The target was a putative Se/S carrier protein-like domain-containing protein from a Fermentibacteria bacterium, and the binder was an antibody Fv.

Target sequence: MADHLYMIFKSMTHVLSAERTARKSGIFCRMVPIPREISTDCGMCISVKTQDGPAFLDAVKEKGLEPERVEEHEGSGPKSRCYYS

Starting Fv: VH: EVQLQESGPSLVKPSQTLSLTCSVTGDLITNKYWSWIRKFPGNKLEYMGYININGGTDYHPSLKSRISITRDTSKNQYYLQLNSVTTEDTATYYCASGDGSVWGAGTTVTVSS VL: DIVLTQSPATLSVTPGDSVSLSCRASQSVVMFLHWYQQKSHESPRLLIKYANQLISGIPSRFSGSGSGTDFTLSINSVETEDFGMYFCQQTLQLLKTFGGGTKLEIK

Structure prediction before any mutation:
Amino acid sequence: MADHLYMIFKSMTHVLSAERTARKSGIFCRMVPIPREISTDCGMCISVKTQDGPAFLDAVKEKGLEPERVEEHEGSGPKSRCYYS
Amino acid sequence: EVQLQESGPSLVKPSQTLSLTCSVTGDLITNKYWSWIRKFPGNKLEYMGYININGGTDYHPSLKSRISITRDTSKNQYYLQLNSVTTEDTATYYCASGDGSVWGAGTTVTVSS
Amino acid sequence: DIVLTQSPATLSVTPGDSVSLSCRASQSVVMFLHWYQQKSHESPRLLIKYANQLISGIPSRFSGSGSGTDFTLSINSVETEDFGMYFCQQTLQLLKTFGGGTKLEIK
């Protein structure tokens, strides 16, 4: 089981809105660079502990925010195993 | 305690517009997003669409040309309109909270001449 | 479009049997999969959220497992009140989708 989830949004504006929304709801998350194995574009996404993924998504969905992708991320494991789909 | 109740006609003629109301008590409709779901004869469920806390909507692709979900925050109600109905729209219609924790009792709508 | 395929379509059992219902997604939904029960003449009832989190008030004989594309609802020792329809629902996307359902019926 991966330790973290990457919540990937379509724009930096959405990333900032999602991070702010989660913080107001008391959900810890970090804004981190999108791993290169997930995207060749320079950009940021939200990292949240897997156990907090449901609460994070519930909070942002209430504000009409939806990540375009959710990727599993192991804290020290291989980054490339995130969703071979 | 949040409660939802559907209301509207039980019989609609083909080509007419189906209009349903969901009355919400126990919470403000601006605090959550809300859904319409229908169950066809044969026990198949279809998620029709939602309205979020900002009034934004999205709809099942097969319905986008003829569906509208709206709300009236002063009445704490949200609405379904489905235009140009056919007999294939005969179903039990449910309103539900976005997280699926609370559902109305459902209202059966028959589309028939 | 995320398609959810439930199997079997119908499951005939005797009260006291333990059963497993399958839900397969056409692409990964991570853990964002809910299970509902719908008895005759009732509204759907949420049983399990996020693959394995039992809703308060639901009997402990219900459990969920799985992640990614393969999910299972298990009922240990089916009771007569458990017969009805069971639906999975993906909740990764705001435009959710339901599986086709499994009917649990008395043998």
């Amino acid at each position: 089981m991966a330790d973290h989830l990457y919540m990937i949004f379509k724009s930096m504006t959405h990333v900032l809105s999602a991070e702010r929304t989660a913080r107001k709801s008391g959900i810890f998350c970090r804004m981190v660079p999108i791993p290169r194995e997930i995207s060749t574009d320079c950009g940021m996404c939200i990292s949240v502990k897997t156990q907090d993924g449901p609460a994070f998504l519930d909070a942002v969905k209430e504000k009409g925010l939806e990540p375009e992708r959710v990727e599993e991320h192991e804290g020290s494991g291989p980054k490339s195993r995130c969703y071979y789909s | 305690e949040v409660q939802l109740q559907e209301s509207g006609p039980s019989l609609v003629k083909p080509s007419q517009t189906l209009s349903l109301t969901c009355s919400v008590t126990g919470d403000l409709i601006t605090n959550k997003y809300w859904s319409w779901i229908r169950k066809f004869p044969g026990n198949k469920l279809e998620y029709m669409g939602y309205i979020n806390i900002n009034g934004g909507t999205d709809y099942h692709p097969s319905l986008k040309s003829r569906i509208s979900i709206t709300r009236d925050t002063s009445k704490n109600q949200y609405y379904l309109q489905l235009n140009s109905v056919t007999t294939e729209d005969t179903a039990t219609y449910y309103c539900a909270s976005g997280d699926g924790s609370v559902w109305g009792a459902g209202t059966t709508v028959t589309v028939s001449s | 479009d995320i398609v959810l395929t439930q199997s079997p379509a119908t499951l005939s059992v005797t009260p006291g049997d333990s059963v497993s219902l399958s839900c397969r997604a056409s692409q990964s939904v991570v853990m964002f999969l809910h299970w509902y029960q719908q008895k005759s003449h009732e509204s759907p009832r949420l049983l399990i959220k996020y693959a394995n989190q039992l809703i308060s008030g639901i009997p402990s004989r219900f459990s969920g497992s799985g992640s990614g594309t393969d999910f299972t609802l298990s009922i240990n020792s089916v009771e007569t009140e458990d017969f009805g329809m069971y639906f999975c629902q993906q909740t990764l996307q705001l435009l959710k989708t339901f599986g086709g359902g499994t009917k649990l019926e008395i043998k």

The site ran from the helix bearing Pro54, Leu57, Asp58 and Lys61, through a loop containing Gly64 and Glu66, into an acidic strand around Val70. Initially VH lay against the helix end and loop, while VL spanned helix and strand. Numbering is sequential along each chain, and residues without a VH or VL label are the target's.

All structures and binding outcomes here were computed, and none was measured. Each design was built on the best so far, the reference, and compared with it.

## Design 1

The substitutions were VH Asn52 to Asp, VL Leu92 to Val and VL Leu94 to Ala. The old residues lay against Gly64, Val70, and Lys61 and Glu66, respectively. By the model, this design was more likely to bind, and it became the reference.

In CDR-L3, VL Val92 and VL Ala94 made backbone hydrogen bonds with Val70 and Glu68, while VL Lys49 gained a salt bridge to Asp58. Smaller side chains may have let the loop pair with the strand, though no substitution was tested alone.

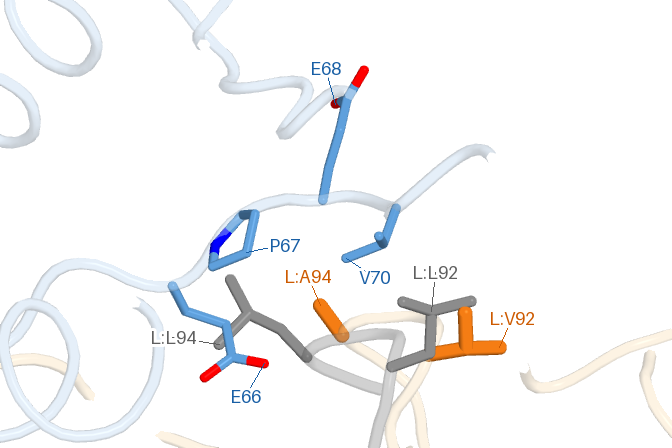
VL Leu94 to Ala and VL Leu92 to Val near Glu66, Glu68 and Val70, with the old binder overlaid on the new pose, old side chains gray, new ones orange and target residues blue. Only one of the repeated predictions is pictured each time, with dashes for its possible hydrogen bonds; the description keeps to bonds found in a majority of the models.

## Design 2

VH Lys32, with no steady contact, went to Val, and VL Phe32, resting on Leu5, Leu57 and Val70, went to Tyr. The model judged this pair far less likely to bind.

No reliable pose emerged. Burying a hydroxyl in that hydrophobic patch could be costly, but the VH substitution may also have mattered.

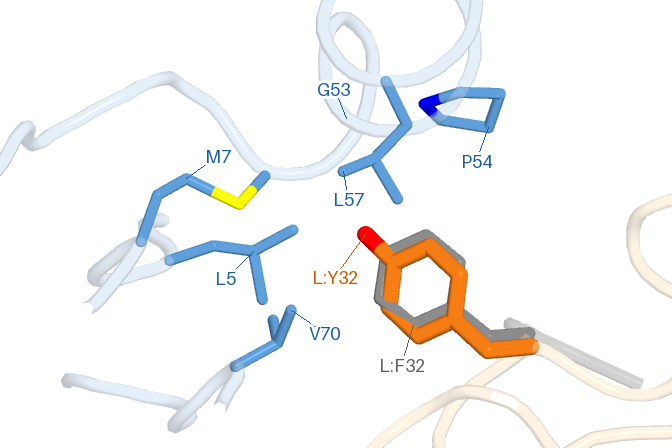
VL Phe32 to Tyr beside Leu5, Leu57 and Val70.

## Design 3

This design changed VH Asp99 to Ser and VL Val30 to Ile. The aspartate had no lasting contact, and the valine touched Leu5 and Glu72. Binding was more likely by the model, so both were kept.

VL Ile30 also reached Val70, its extra carbon plausibly covering more of the patch. VH Ser99 remained out of contact.

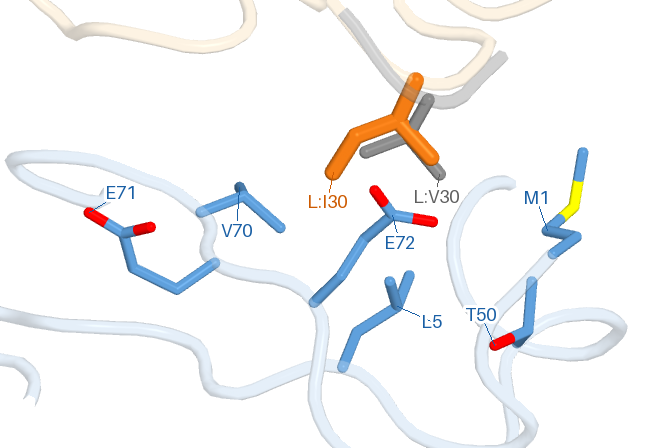
VL Val30 to Ile among Leu5, Val70 and Glu72.

## Design 4

VH Tyr33, lying along Lys61 and the loop and hydrogen-bonded to Glu66, became Phe. VL Val92, against Val70, became Ala. The result was much less likely to bind, by the model.

VH Phe33 lost the hydrogen bond, and VL Ala92 kept its backbone bond but no longer packed against Val70. Either loss could have been responsible.

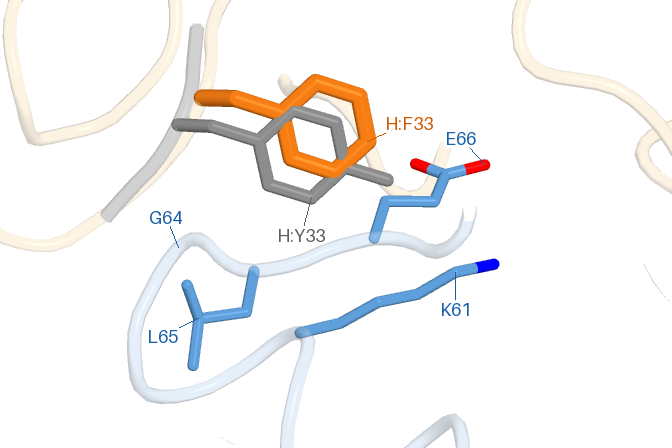
VH Tyr33 to Phe beside Lys61, Gly64 and Glu66.

## Design 5

VL Ser28, grazing Glu72, went to Arg, and framework VL Lys49, paired with Asp58, went to His. The model found binding less likely.

VL Arg28 formed a salt bridge with Glu72, but VL His49 scarcely reached Asp58. The new ion pair apparently did not compensate for the old.

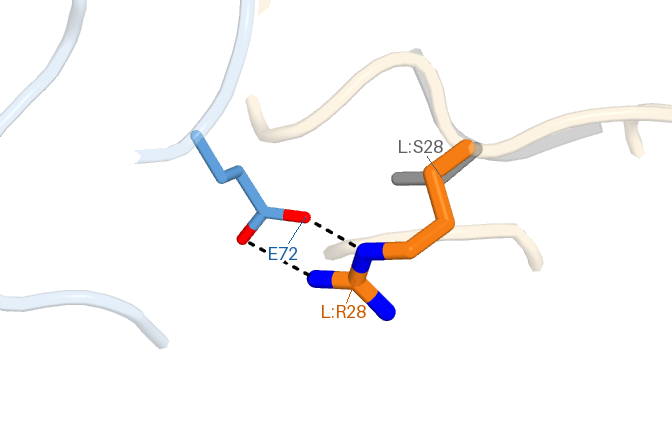
VL Ser28 to Arg beside Glu72.

## Design 6

The sole substitution was VL Phe32 to Leu, in the CDR-L1 position facing Leu5, Leu57 and Val70. It made binding more likely by the model and was carried forward.

VL Leu32 retained Leu57 and Val70. Elsewhere VL Ile30 reached Met1, VL Ser28 hydrogen-bonded to Glu72, and VH Asp52 formed a salt bridge with Lys10. The smaller hydrophobe probably let the Fv seat better.

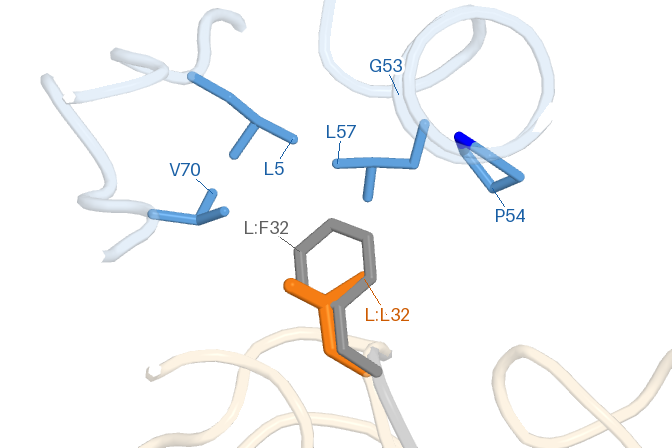
VL Phe32 to Leu among Leu5, Leu57 and Val70.

## Design 7

VH Asn54, brushing His14, became Ser. VL Ile30, against Met1, Leu5, Val70 and Glu72, became Thr, as did VL Lys49, the partner of Asp58. By the model, the combination was less likely to bind.

VL Thr30 lost Met1 and Val70, and the other two made no steady contact. Reduced hydrophobic cover and the missing salt bridge were both plausible causes.

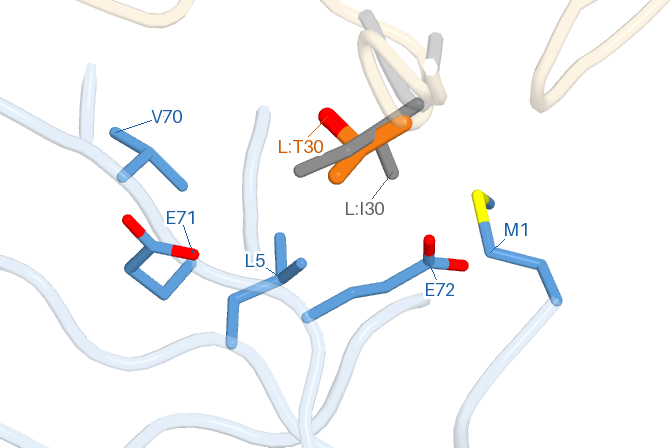
VL Ile30 to Thr near Met1, Leu5 and Val70.

## Design 8

Here VH Asn54 went to Asp and VL Gln93 to Arg. The former had only skimmed His14, the latter Glu68 and Arg69. The model rated this design more likely to bind, making it the reference.

VH Asp54 hydrogen-bonded to His14, while VL Arg93 lay along Arg69 and formed a salt bridge with Glu71. Each had found a complementary partner, so either could have helped.

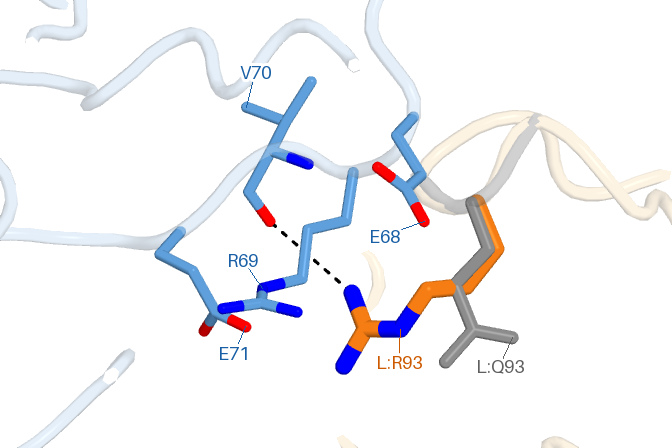
VL Gln93 to Arg beside Arg69 and Glu71.

## Design 9

VH Tyr33 to Phe and VH Asp54 to Ile replaced hydrogen-bond partners of the Glu66 backbone and His14. With them came VL Met31 to Trp, over Thr50 and Pro54. Binding became less likely, by the model.

All three packed more widely, VL Trp31 reaching Met1, Leu5 and Leu57. However, both hydrogen bonds and the salt bridge to Lys10 disappeared, suggesting that added bulk could not replace the polar pairing in CDR-H2.

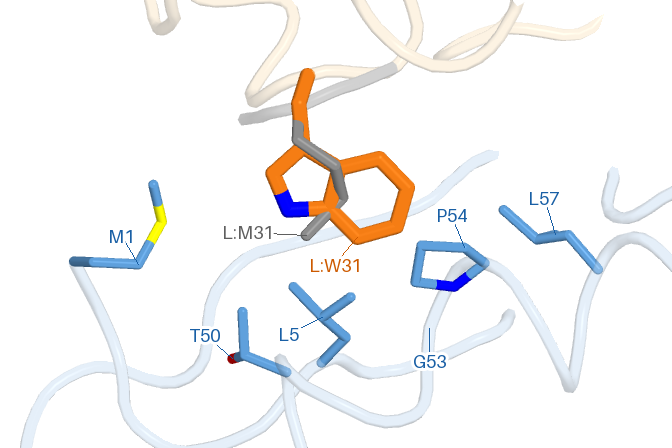
VL Met31 to Trp near Leu5, Pro54 and Leu57.

## Design 10

VL Ser28, hydrogen-bonded to Glu72, became Lys, and VL Gln53, just touching Pro54, became Met. By the model, binding was about as likely as before, and the reference stayed.

VL Lys28 only grazed Glu72, while VL Met53 settled against Pro54. These contacts were perhaps minor, or offset each other.

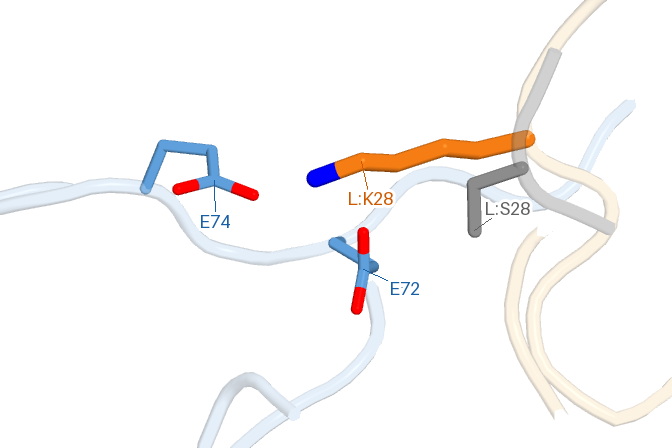
VL Ser28 to Lys near Glu72 and Glu74.

## Design 11

VH Asp54, bonded to His14, went to Leu, and VL Ile30, on the hydrophobic patch, went to Arg. The model made this design far less likely to bind.

VL Arg30 paired with Glu72 but abandoned Met1, Leu5 and Val70. VH Leu54 packed against Thr13 and His14 without a hydrogen bond, and the Lys10 salt bridge vanished. Both substitutions probably mismatched their surroundings.

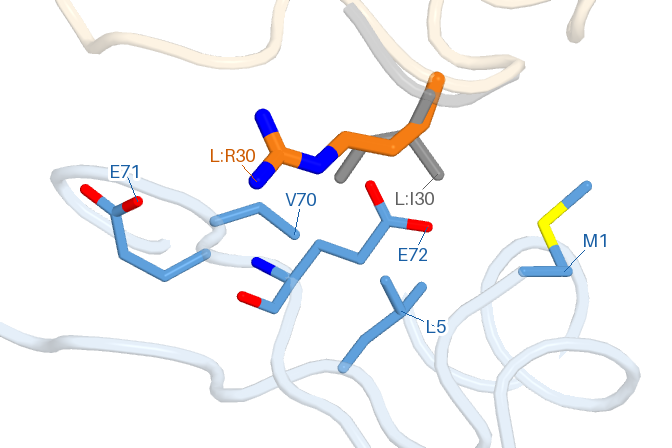
VL Ile30 to Arg near Leu5, Val70 and Glu72.

## Design 12

The substitutions were VH Asn31 to Pro, VH Ile53 to Met and VL Ile30 to Tyr. The asparagine had a backbone bond to Gly64, VH Ile53 touched His14 and Gly64, and VL Ile30 covered the patch. This set was less likely to bind, by the model.

VH Pro31, lacking an amide hydrogen, lost the bond, and VH Met53 shifted to Leu65. VL Tyr30 lost Met1 but hydrogen-bonded to the Glu72 backbone. The VH losses may have outweighed that gain.

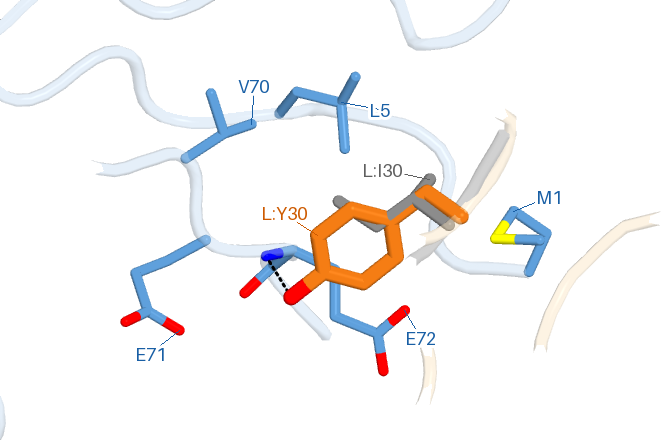
VL Ile30 to Tyr beside Leu5, Val70 and Glu72.

## Design 13

VL Thr91, in light contact with Lys61, was changed to Asp. The modelled likelihood of binding was essentially unchanged, and the threonine stayed.

VL Asp91 formed a salt bridge with Lys61 but sat near Glu66, and VL Ile30 and VL Val92 slipped off Val70. Gains and losses presumably cancelled.

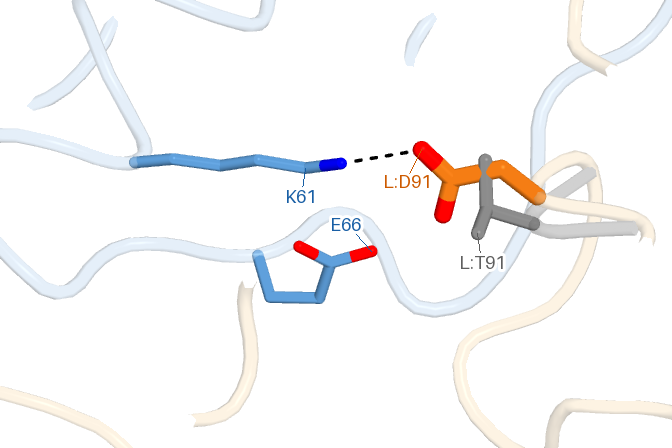
VL Thr91 to Asp near Lys61 and Glu66.

## Design 14

VH Ile53, against His14 and Gly64, became Val. VL Tyr50, which covered Pro54, Leu57 and Asp58 and hydrogen-bonded to the last, became Leu. By the model, binding was much less likely.

VH Val53 lost His14, and VL Leu50 lost Asp58. Like charges also approached, VH Asp58 near the target's Glu68 and VL Arg93 near Arg69, so the damage may have been distributed.

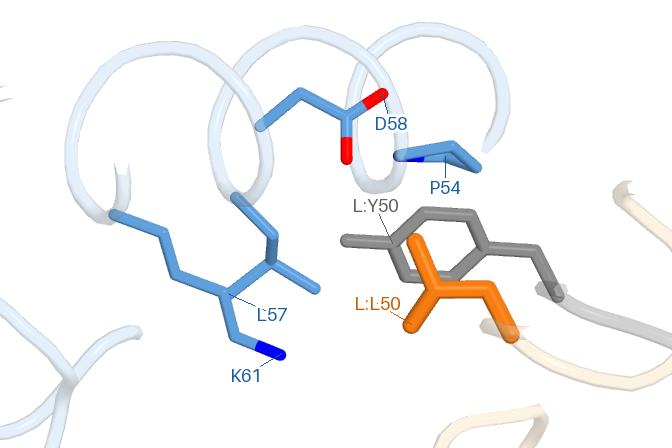
VL Tyr50 to Leu beside Pro54, Leu57 and Asp58.

## Design 15

VL Tyr50, on the helix, went to Asn, and VL Ala94, against Glu68, went to Trp. The model considered the pair less likely to bind.

VL Trp94 preserved the contacts with Glu68, whereas VL Asn50 retained only Pro54. That pointed to the tyrosine, whose ring and hydroxyl suited the partly hydrophobic, partly acidic helix face.

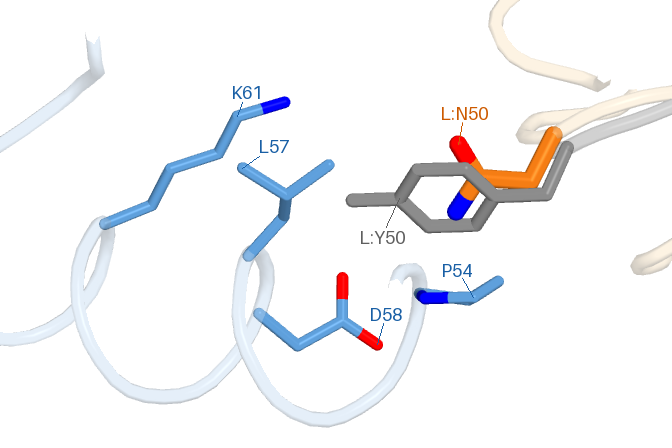
VL Tyr50 to Asn near Pro54, Leu57 and Asp58.

## Design 16

VH Asp52 went to Gly, VH Asp54 to Arg and VL Arg93 to Glu. Their partners had been Lys10, His14 and Glu71, respectively. This design was less likely to bind, by the model.

All three pairings disappeared, leaving only glancing contacts. Reversed charges probably suited neither the region around Lys10 nor the acidic strand.

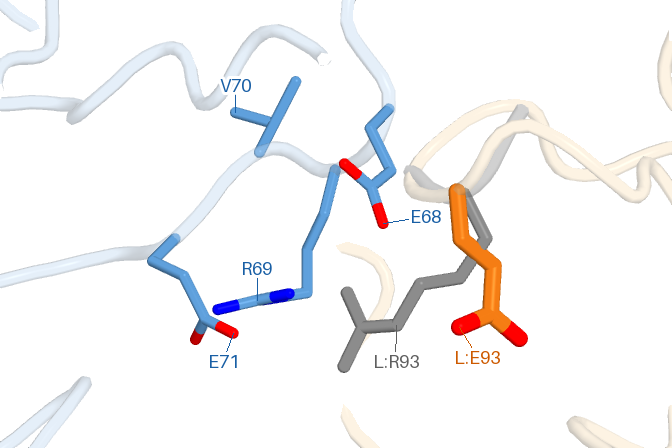
VL Arg93 to Glu beside Glu68, Arg69 and Glu71.

## Design 17

VH Gly98 in CDR-H3, at the edge of Glu66, became Ser. The model found binding about equally likely, so the reference was unchanged.

VH Ser98 hydrogen-bonded to Glu66, perhaps merely replacing a bond to water.

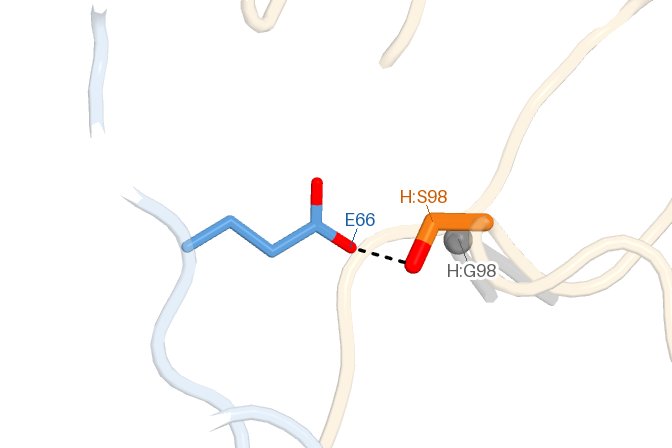
VH Gly98 to Ser beside Glu66.

## Design 18

VH Tyr33, resting on Glu66 and hydrogen-bonded to its backbone, went to Phe alone. By the model, binding was neither more nor less likely, and the tyrosine remained.

VH Phe33 kept the packing, so the hydroxyl seemed dispensable. That implicated VL Val92 to Ala in design 4, although the reference had changed since.

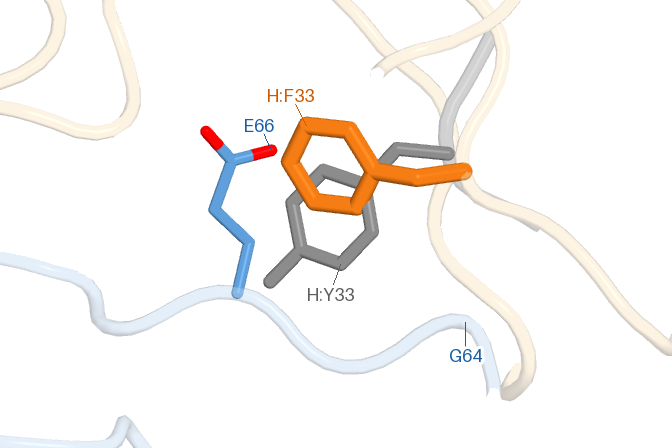
VH Tyr33 to Phe near Gly64 and Glu66.

## What the predictions favored

Design 8 was the best overall, with a confidently predicted interface, and was far more likely to bind than the start, by the model. It combined the substitutions of designs 1, 3, 6 and 8.

Final Fv: VH: EVQLQESGPSLVKPSQTLSLTCSVTGDLITNKYWSWIRKFPGNKLEYMGYIDIDGGTDYHPSLKSRISITRDTSKNQYYLQLNSVTTEDTATYYCASGSGSVWGAGTTVTVSS VL: DIVLTQSPATLSVTPGDSVSLSCRASQSVIMLLHWYQQKSHESPRLLIKYANQLISGIPSRFSGSGSGTDFTLSINSVETEDFGMYFCQQTVRALKTFGGGTKLEIK

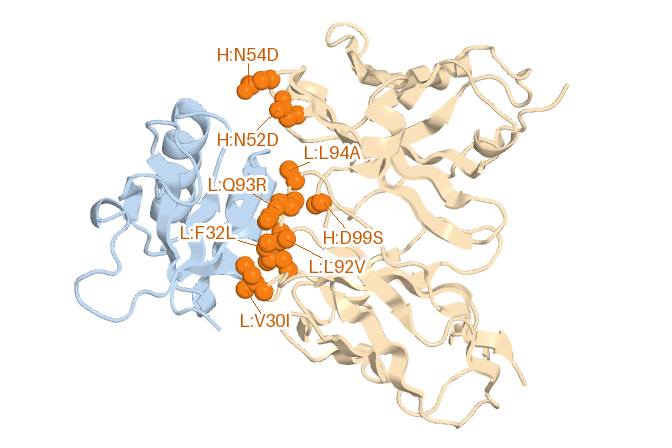
The final complex, with the target pale blue, the binder pale orange and side chains differing from the start as orange spheres.

The predictions favored medium-sized aliphatic side chains on the patch formed by Met1, Leu5, Leu57 and Val70, supplied by VL Ile30, VL Leu32 and VL Val92. CDR-L3 paired its backbone with the strand at Glu68 and Val70. Around this core, the favored arrangement put VL Tyr50 and VL Lys49 at Asp58, VL Arg93 at Glu71, and VH Asp52 and VH Asp54 at Lys10 and His14. VH Ile53 lay against His14 and Gly64, and either Tyr or Phe served at VH 33.

The predictions disfavored designs that put polar or charged side chains on the patch, trimmed VL Val92, replaced VL Tyr50 or VL Lys49, or removed the CDR-H2 aspartates. Those substitutions all came in combinations, so their individual costs remained inferences. An extra salt bridge or hydrogen bond alone brought no predicted gain at VL 91 or VH 98.